# A minibinder against a Cupin type-2 domain-containing protein

A leucine on one strand of the target, a Cupin type-2 domain-containing protein, lay at the centre of the binding site, where both the sheet and a helix of a 71-residue minibinder met it. Every structure and outcome described here was predicted by computation, and none came from a binding measurement.

Target sequence: MTAIAPNNATFTTQLKTLIEYPASGVLSKVVLQDKACQYTLFCLAADTDISEHTAPRNATVNVIEGRGILTLEGKEIILEPGVFVFMPGSAPHSLKAEENLAFLLTFSENPKAN

Starting binder: MTKYEIEALFKRRVSEFFTEVEVEATPMSGNQVKIYVAFRDKNGAFHEYDIYPKMSKVKAALESFLEIVTR

Backbone model:
């Protein structure tokens, strides 16, 4: 099977220009994905929560703006600009936005051997 | 609403504006539902979104979502 390489091998964007907060609740958008990773911008309106859940893939959180609380495996982590979090797959977590909160979420899987 | 009623509603409403619409609803704890929505816009670009409304707010979330993506 032949993979088609994109015309532009690099991708650049200003993440803050992509931030769009809904009137309430959460909006996320896929910014970029490939076979191994997905890069998703999460935008939570102030006072919004995401209930406790798990996901099978490893994830990182990189906070761009705002403030909130990530409860990860029962421990509260303050989310504010510059905070980096690694969440292993299947770790229970929940979120609460205190302000409009935006972060980049990266899901990763093991790269396939070639 | 059931996951299938949500998927049908979103697919119908989003298809009013876009093509290649795919919707998947995944119930979560706390009376929330993750709604995946993907579509191709009129310029040919493909978009993928997730929203996380409470079950009681799914219809309002649909209207808010449509306002954002049809700008």
């Amino acid at each position: 099977m032949t993979a088609i390489a994109p015309n532009n091998a690099t991708f650049t964007t200003q993440l803050k220009t992509l931030i769009e907060y809904p009137a309430s609740g959460v909006l996320s958008k896929v910014v970029l994905q490939d076979k191994a990773c997905q890069y998703t911008l999460f935008c939570l309106a102030a006072d919004t929560d995401i209930s406790e859940h798990t996901a099978p893939r490893n994830a990182t959180v990189n906070v761009i703006e705002g403030r909130g609380i990530l409860t990860l495996e029962g421990k509260e982590i303050i989310l504010e600009p510059g905070v980096f979090v690694f969440m292993p797959g299947s770790a229970p977590h929940s979120l609460k936005a205190e302000e409009n909160l935006a972060f980049l979420l990266t899901f990763s899987e093991n790269p396939k051997a070639n | 609403m059931t996951k299938y009623e949500i998927e049908a509603l979103f697919k119908r409403r989003v298809s009013e504006f876009f093509t290649e619409v795919e919707v998947e609803a995944t119930p979560m704890s706390g009376n929330q539902v993750k709604i995946y929505v993907a579509f191709r816009d009129k310029n040919g670009a493909f978009h993928e979104y997730d929203i996380y409304p409470k079950m009681s707010k799914v219809k309002a979330a649909l209207e808010s979502f449509l306002e954002i993506v049809t700008r």

That leucine, target L27, initially touched binder Y49, I51, F65 and I68. The binder's third strand paired with target S28 and V30, its second helix lay against the loop around target P22, and its first and second strands reached target D49 to H53. Each mutant was compared with its parent, the best design up to that point. Mutated positions always belong to the binder.

## The paired strand and its flanks

The first mutant changed E to D at position 48, where the glutamate had paired backbones with target V30, packed against it and hydrogen-bonded to target Q33. It ranked lower than the parent. No reliable pose emerged, so it is only an inference that the shorter side chain reached these partners poorly.

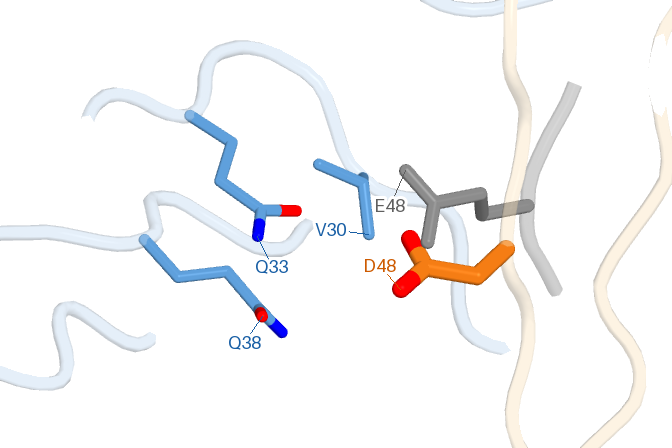
E to D at position 48 near target V30, Q33 and Q38, with the old side chain gray, the new one orange and target residues blue. Throughout, dashed lines are the polar contacts of just the one model drawn; the text counts only contacts that most of the models share.

On the second strand, Q to R at position 32 replaced a glutamine that hydrogen-bonded to the backbone of target D49 and S51, bonded to the S51 side chain and rested on I50. This mutation was expected to hurt badly. The complex could not be modelled with confidence; arginine may have been too long for a site that suited a neutral amide.

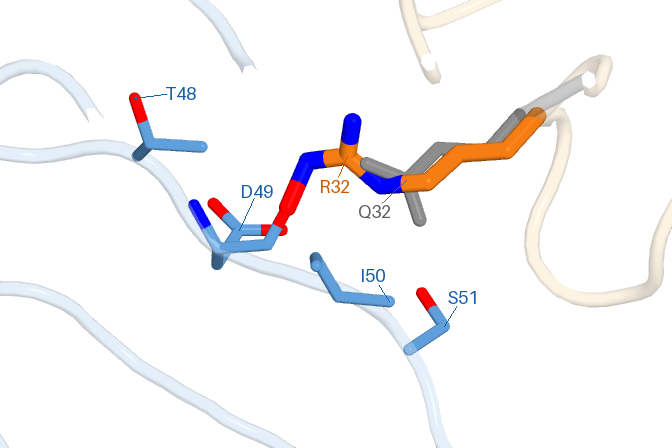
Q to R at position 32, with target D49, I50 and S51.

In the second helix, S to D at position 64 altered a serine that only grazed target P22 and A23. The mutant ranked far higher and became the parent. Aspartate packed against both residues and hydrogen-bonded to the A23 backbone, probably anchoring the helix to this loop with a well-placed acceptor.

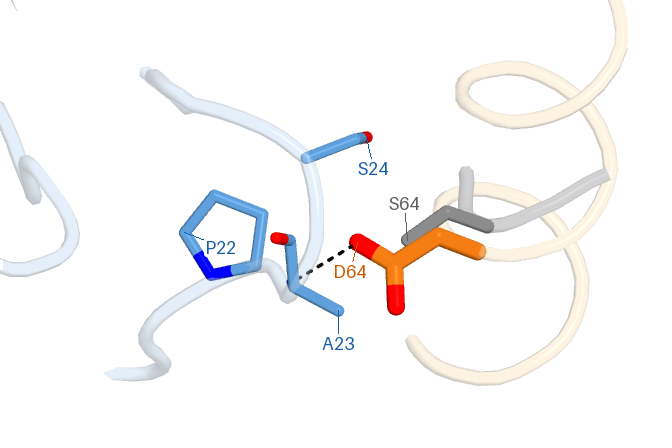
S to D at position 64, beside target P22, A23 and S24.

S to K at position 29 changed a first-strand residue that bonded through its backbone to target S51 and through its side chain to the backbone of target E52. The mutation was expected to help and was carried forward. Lysine kept the S51 bond and formed a salt bridge with E52, while binder H47 gained contacts with target T2 and A3. Either change could have contributed.

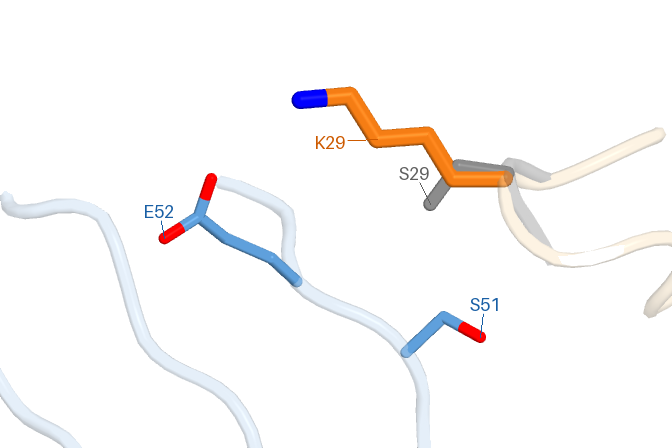
S to K at position 29, with target S51 and E52.

D to Y at position 50 put a ring where aspartate had held target S28 by both backbone pairing and a side-chain hydrogen bond. This mutant ranked lower. The pairing survived, but the side-chain bond disappeared, as did the bond from binder H47 to target A3. Tyrosine was perhaps too bulky for this part of the paired strands.

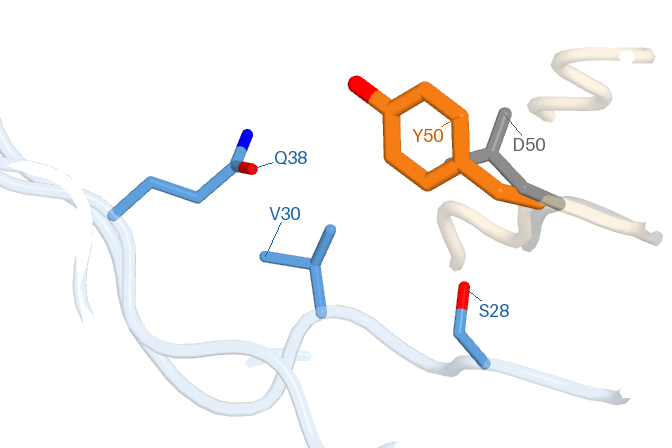
D to Y at position 50, near target S28, V30 and Q38.

In a binder loop, G to D at position 30 added a side chain where glycine had scarcely met target S51. The ranking hardly moved, and glycine stayed. Aspartate packed against S51 and hydrogen-bonded to it, but that bond may only have repaid the cost of taking water away from the carboxylate.

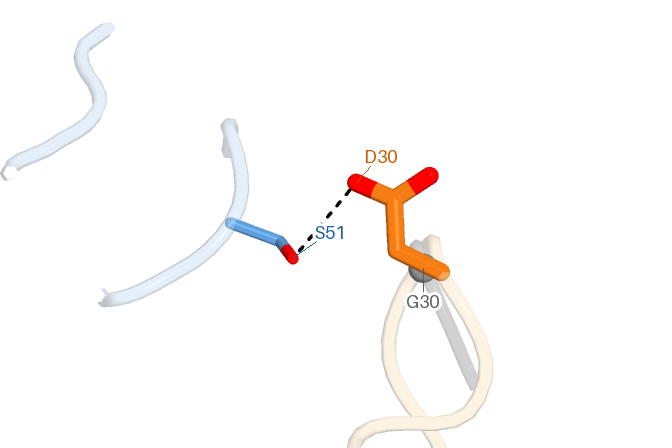
G to D at position 30, next to target S51.

One mutant combined F to P at position 46 with E to K at position 48. The phenylalanine had paired with and packed against target I4, while the glutamate touched target I4, V30 and Q33. Together the mutations ranked higher, and both entered the parent. The new residues made the same contacts as the old, which left the gain unexplained and gave neither mutation individual credit.

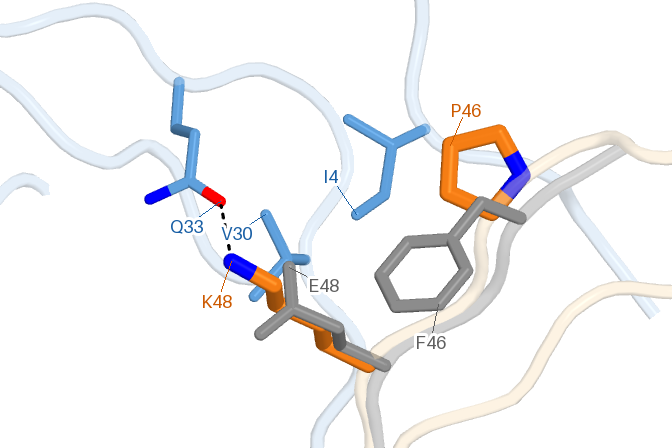
F to P at position 46 and E to K at position 48, with target I4, V30 and Q33.

## The D49 to H53 patch of the target and the binder's sheet

Q to F at position 32 came with D to N at position 41. The glutamine had hydrogen-bonded to target D49 and S51, whereas the aspartate only brushed target M1 and A3. The pair ranked far lower. Both new residues made only marginal contact, and binder M28, K29 and Y52 lost their respective contacts with target S51, E52 and I50. Loss of the glutamine's bonds seemed the likelier cause, although the mutations were not tested separately.

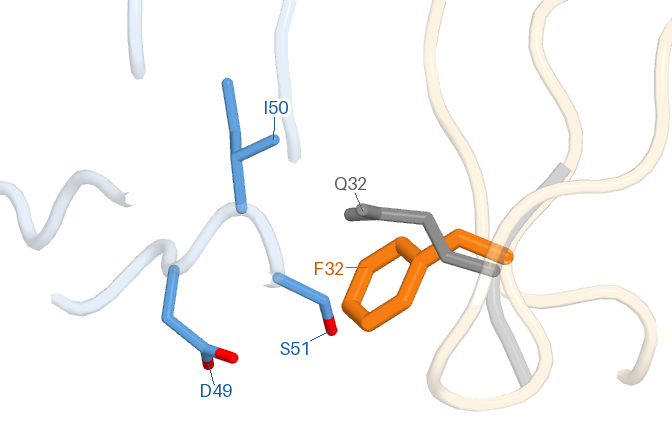
Q to F at position 32, beside target D49, I50 and S51.

P to F at position 46 and D to S at position 50 changed residues that paired with the backbones of target I4 and S28, the proline also packing against I4. They were expected to make little difference and were not kept. Both pairings persisted; the packing at position 46 was lost, while binder H47 and Y49 gained contacts with target A3 and M1. The backbone may have mattered most here, or opposing effects may have cancelled.

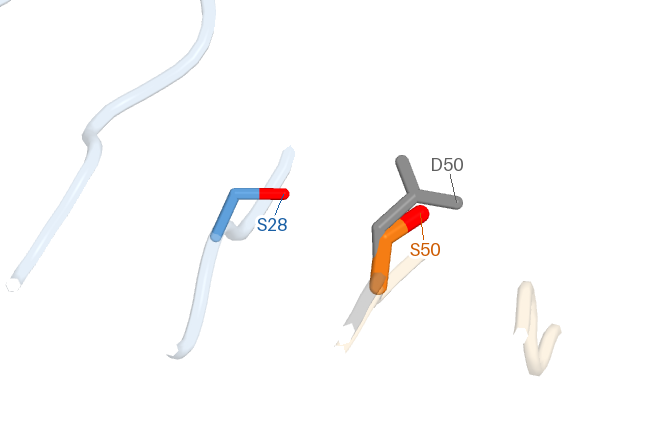
D to S at position 50, with target S28.

Y to Q at position 52 removed a ring that lay against target V26, F42 and I50. The mutant ranked below the parent. Glutamine touched V26 and paired with its backbone but no longer reached F42 or I50, and binder M28, K29 and Q32 also lost contacts. This hydrophobic cluster probably needed the broad face of the ring.

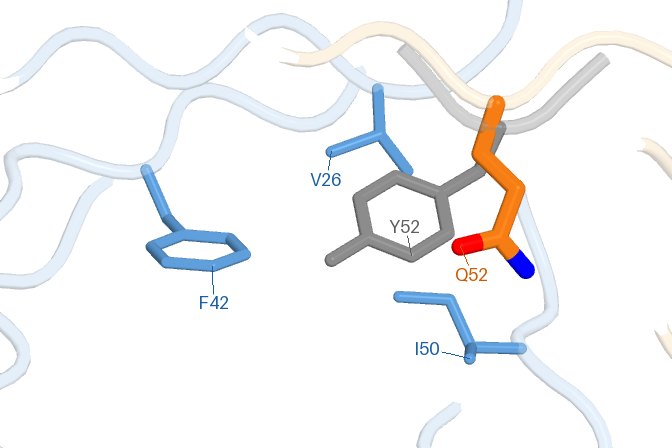
Y to Q at position 52, among target V26, F42 and I50.

On the first strand, M to Q at position 28 replaced a methionine resting on target S51 and H53. The change was expected to hurt greatly. Glutamine found no lasting contact, and the binder also lost its salt bridge to target E52 and the packing of Y52 against target I50. A polar amide apparently could not stand in for a nonpolar side chain of similar length.

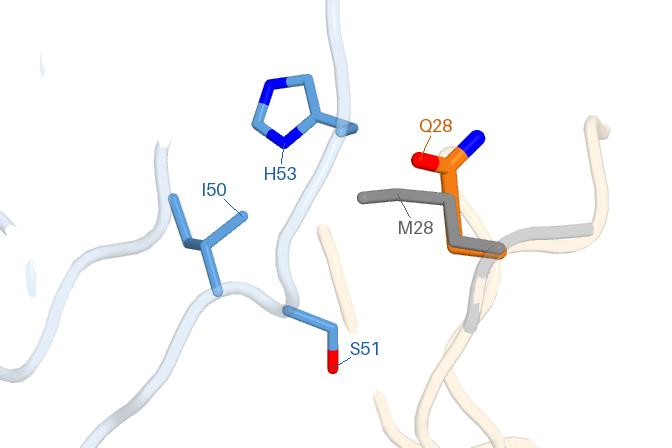
M to Q at position 28, near target I50, S51 and H53.

K to E at position 48 was combined with K to L at position 57. The first lysine had contacted target I4, V30 and Q33, and the second had no stable partner. This mutant ranked about level with the parent, which was retained. Glutamate kept the same contacts and leucine made no steady ones, suggesting that the sign of the charge at position 48 mattered little.

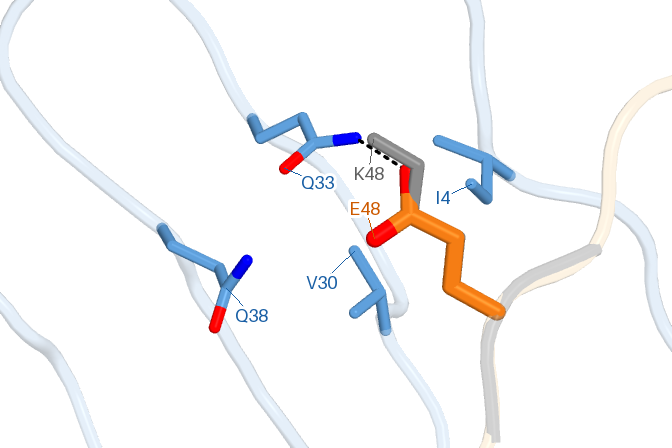
K to E at position 48, with target I4, V30 and Q33.

M to L at position 28 exchanged the methionine on target S51 and H53 for a branched hydrophobic residue. It ranked lower. Leucine had no consistent contact with the target, so hydrophobicity alone seemed insufficient without methionine's reach and flexibility.

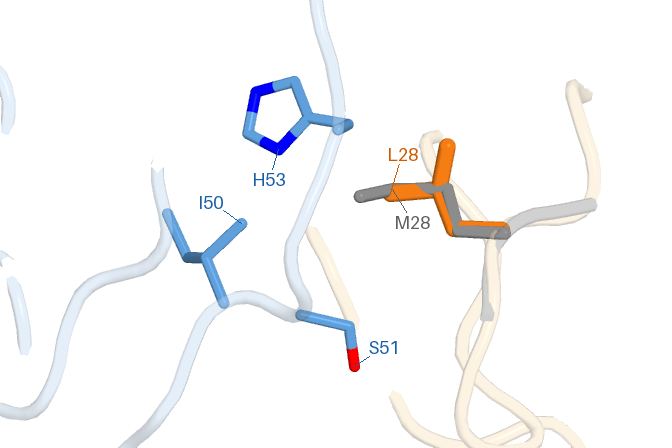
M to L at position 28, beside target I50, S51 and H53.

Q to I at position 32 placed a branched side chain where the amide had bonded to target D49 and S51. The mutation was expected to hurt. Isoleucine merely grazed D49, and binder M28, K29 and Y52 again lost contacts on this patch. Taken with the arginine and phenylalanine mutants, this suggested that glutamine's ability to both donate and accept hydrogen bonds held the region in place.

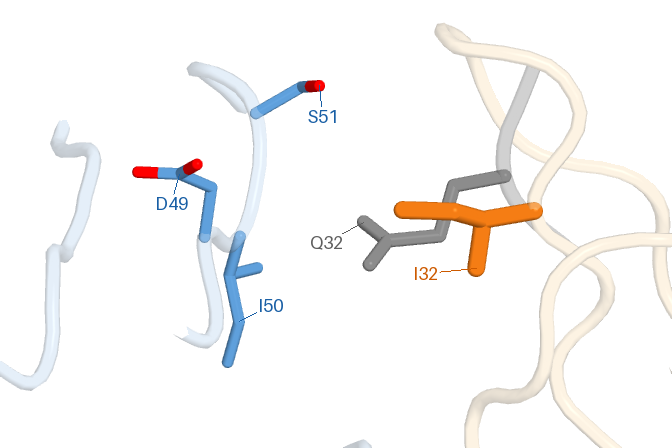
Q to I at position 32, near target D49, I50 and S51.

## The target's P22 to G25 loop and the adjoining strand

At the end of the third strand, P to I at position 53 replaced a proline with no steady hold on the target. The mutant ranked higher and became the parent. Isoleucine packed against target S24, binder Y52 paired backbones with target V26, and binder K57 and Q32 gained hydrogen bonds to target S24 and D49, respectively. Some contacts lapsed, including the salt bridge to target E52. Removing proline's backbone constraint may have let the strand pair further along the target.

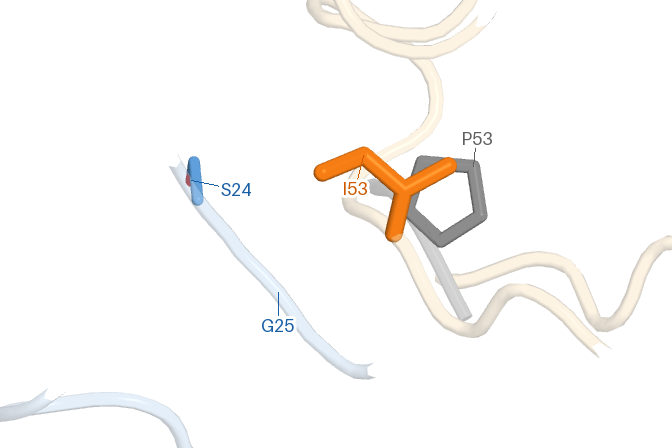
P to I at position 53, with target S24 and G25.

D to N at position 64 neutralized the residue that packed against target P22 and A23 and bonded to the A23 backbone. The ranking was essentially unchanged, and aspartate stayed. Asparagine kept both A23 interactions, though its P22 contact and the salt bridge from binder R71 to target E20 were lost. Accepting the backbone hydrogen bond probably counted for more than charge.

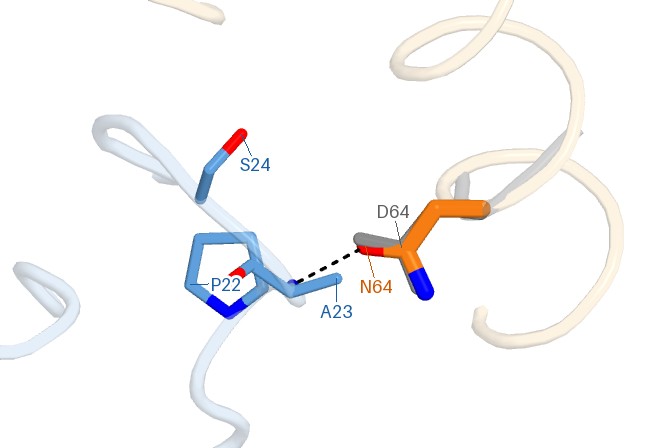
D to N at position 64, near target P22, A23 and S24.

I to N at position 53 made the side chain lying against target S24 polar. It was expected neither to help nor to hurt, and isoleucine was kept. Asparagine hydrogen-bonded to the backbone and side chain of S24, while binder K57 lost its bond there. That such different residues ranked alike suggested that the earlier gain came largely from removing proline.

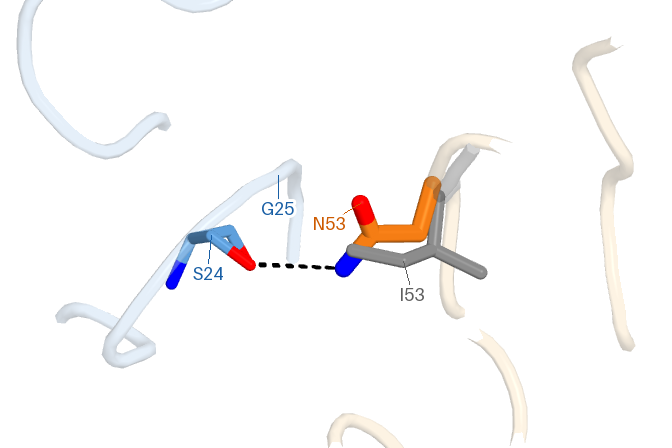
I to N at position 53, beside target S24 and G25.

D to N at position 50 changed a residue that, in this parent, held target S28 only by backbone pairing. The mutant ranked alongside the parent and did not replace it. Asparagine preserved the pairing and added a backbone hydrogen bond to S28, consistent with a position that tolerated small polar residues with or without a charge.

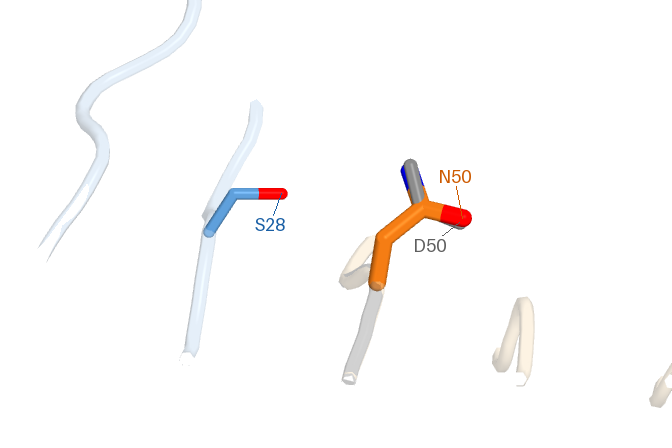
D to N at position 50, next to target S28.

## The whole interface

The best design carried S to K at position 29, F to P at position 46, E to K at position 48, P to I at position 53 and S to D at position 64. It ranked far higher than the start, and its interface was predicted with confidence.

Final binder: MTKYEIEALFKRRVSEFFTEVEVEATPMKGNQVKIYVAFRDKNGAPHKYDIYIKMSKVKAALEDFLEIVTR

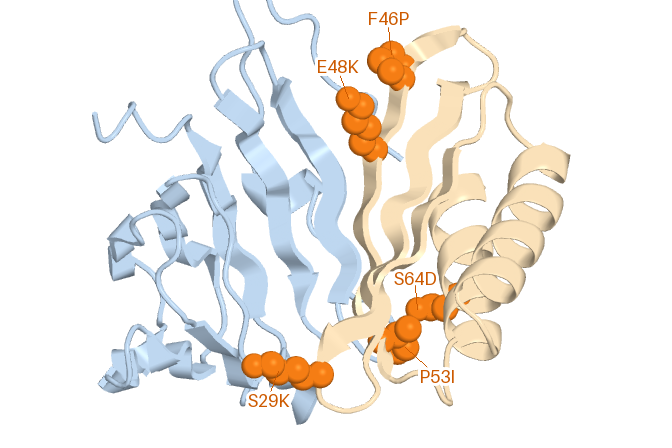
The final complex, with the target pale blue, the binder pale orange and the side chains that differ from the start as orange spheres.

The predictions favored a binder strand, from position 46 to 52, that paired with the backbones of target I4, V30, S28 and V26, with binder Y49, F65 and I68 covering target L27. Along that strand they preferred a long side chain of either charge at 48, a small polar one at 50, and tyrosine at 52 against target V26, F42 and I50. Isoleucine and asparagine both suited position 53.

On one flank, the models favored aspartate or asparagine at 64 to accept a hydrogen bond from the backbone of target A23. On the other, they favored methionine at 28 against target H53, lysine over serine at 29, and glutamine at 32 bonded to target D49 and S51. The choices to avoid, by these predictions, were arginine or a hydrophobic residue at 32, glutamine or leucine at 28, a shortened side chain at 48, a bulky ring at 50, loss of the ring at 52, proline at 53 and serine at 64.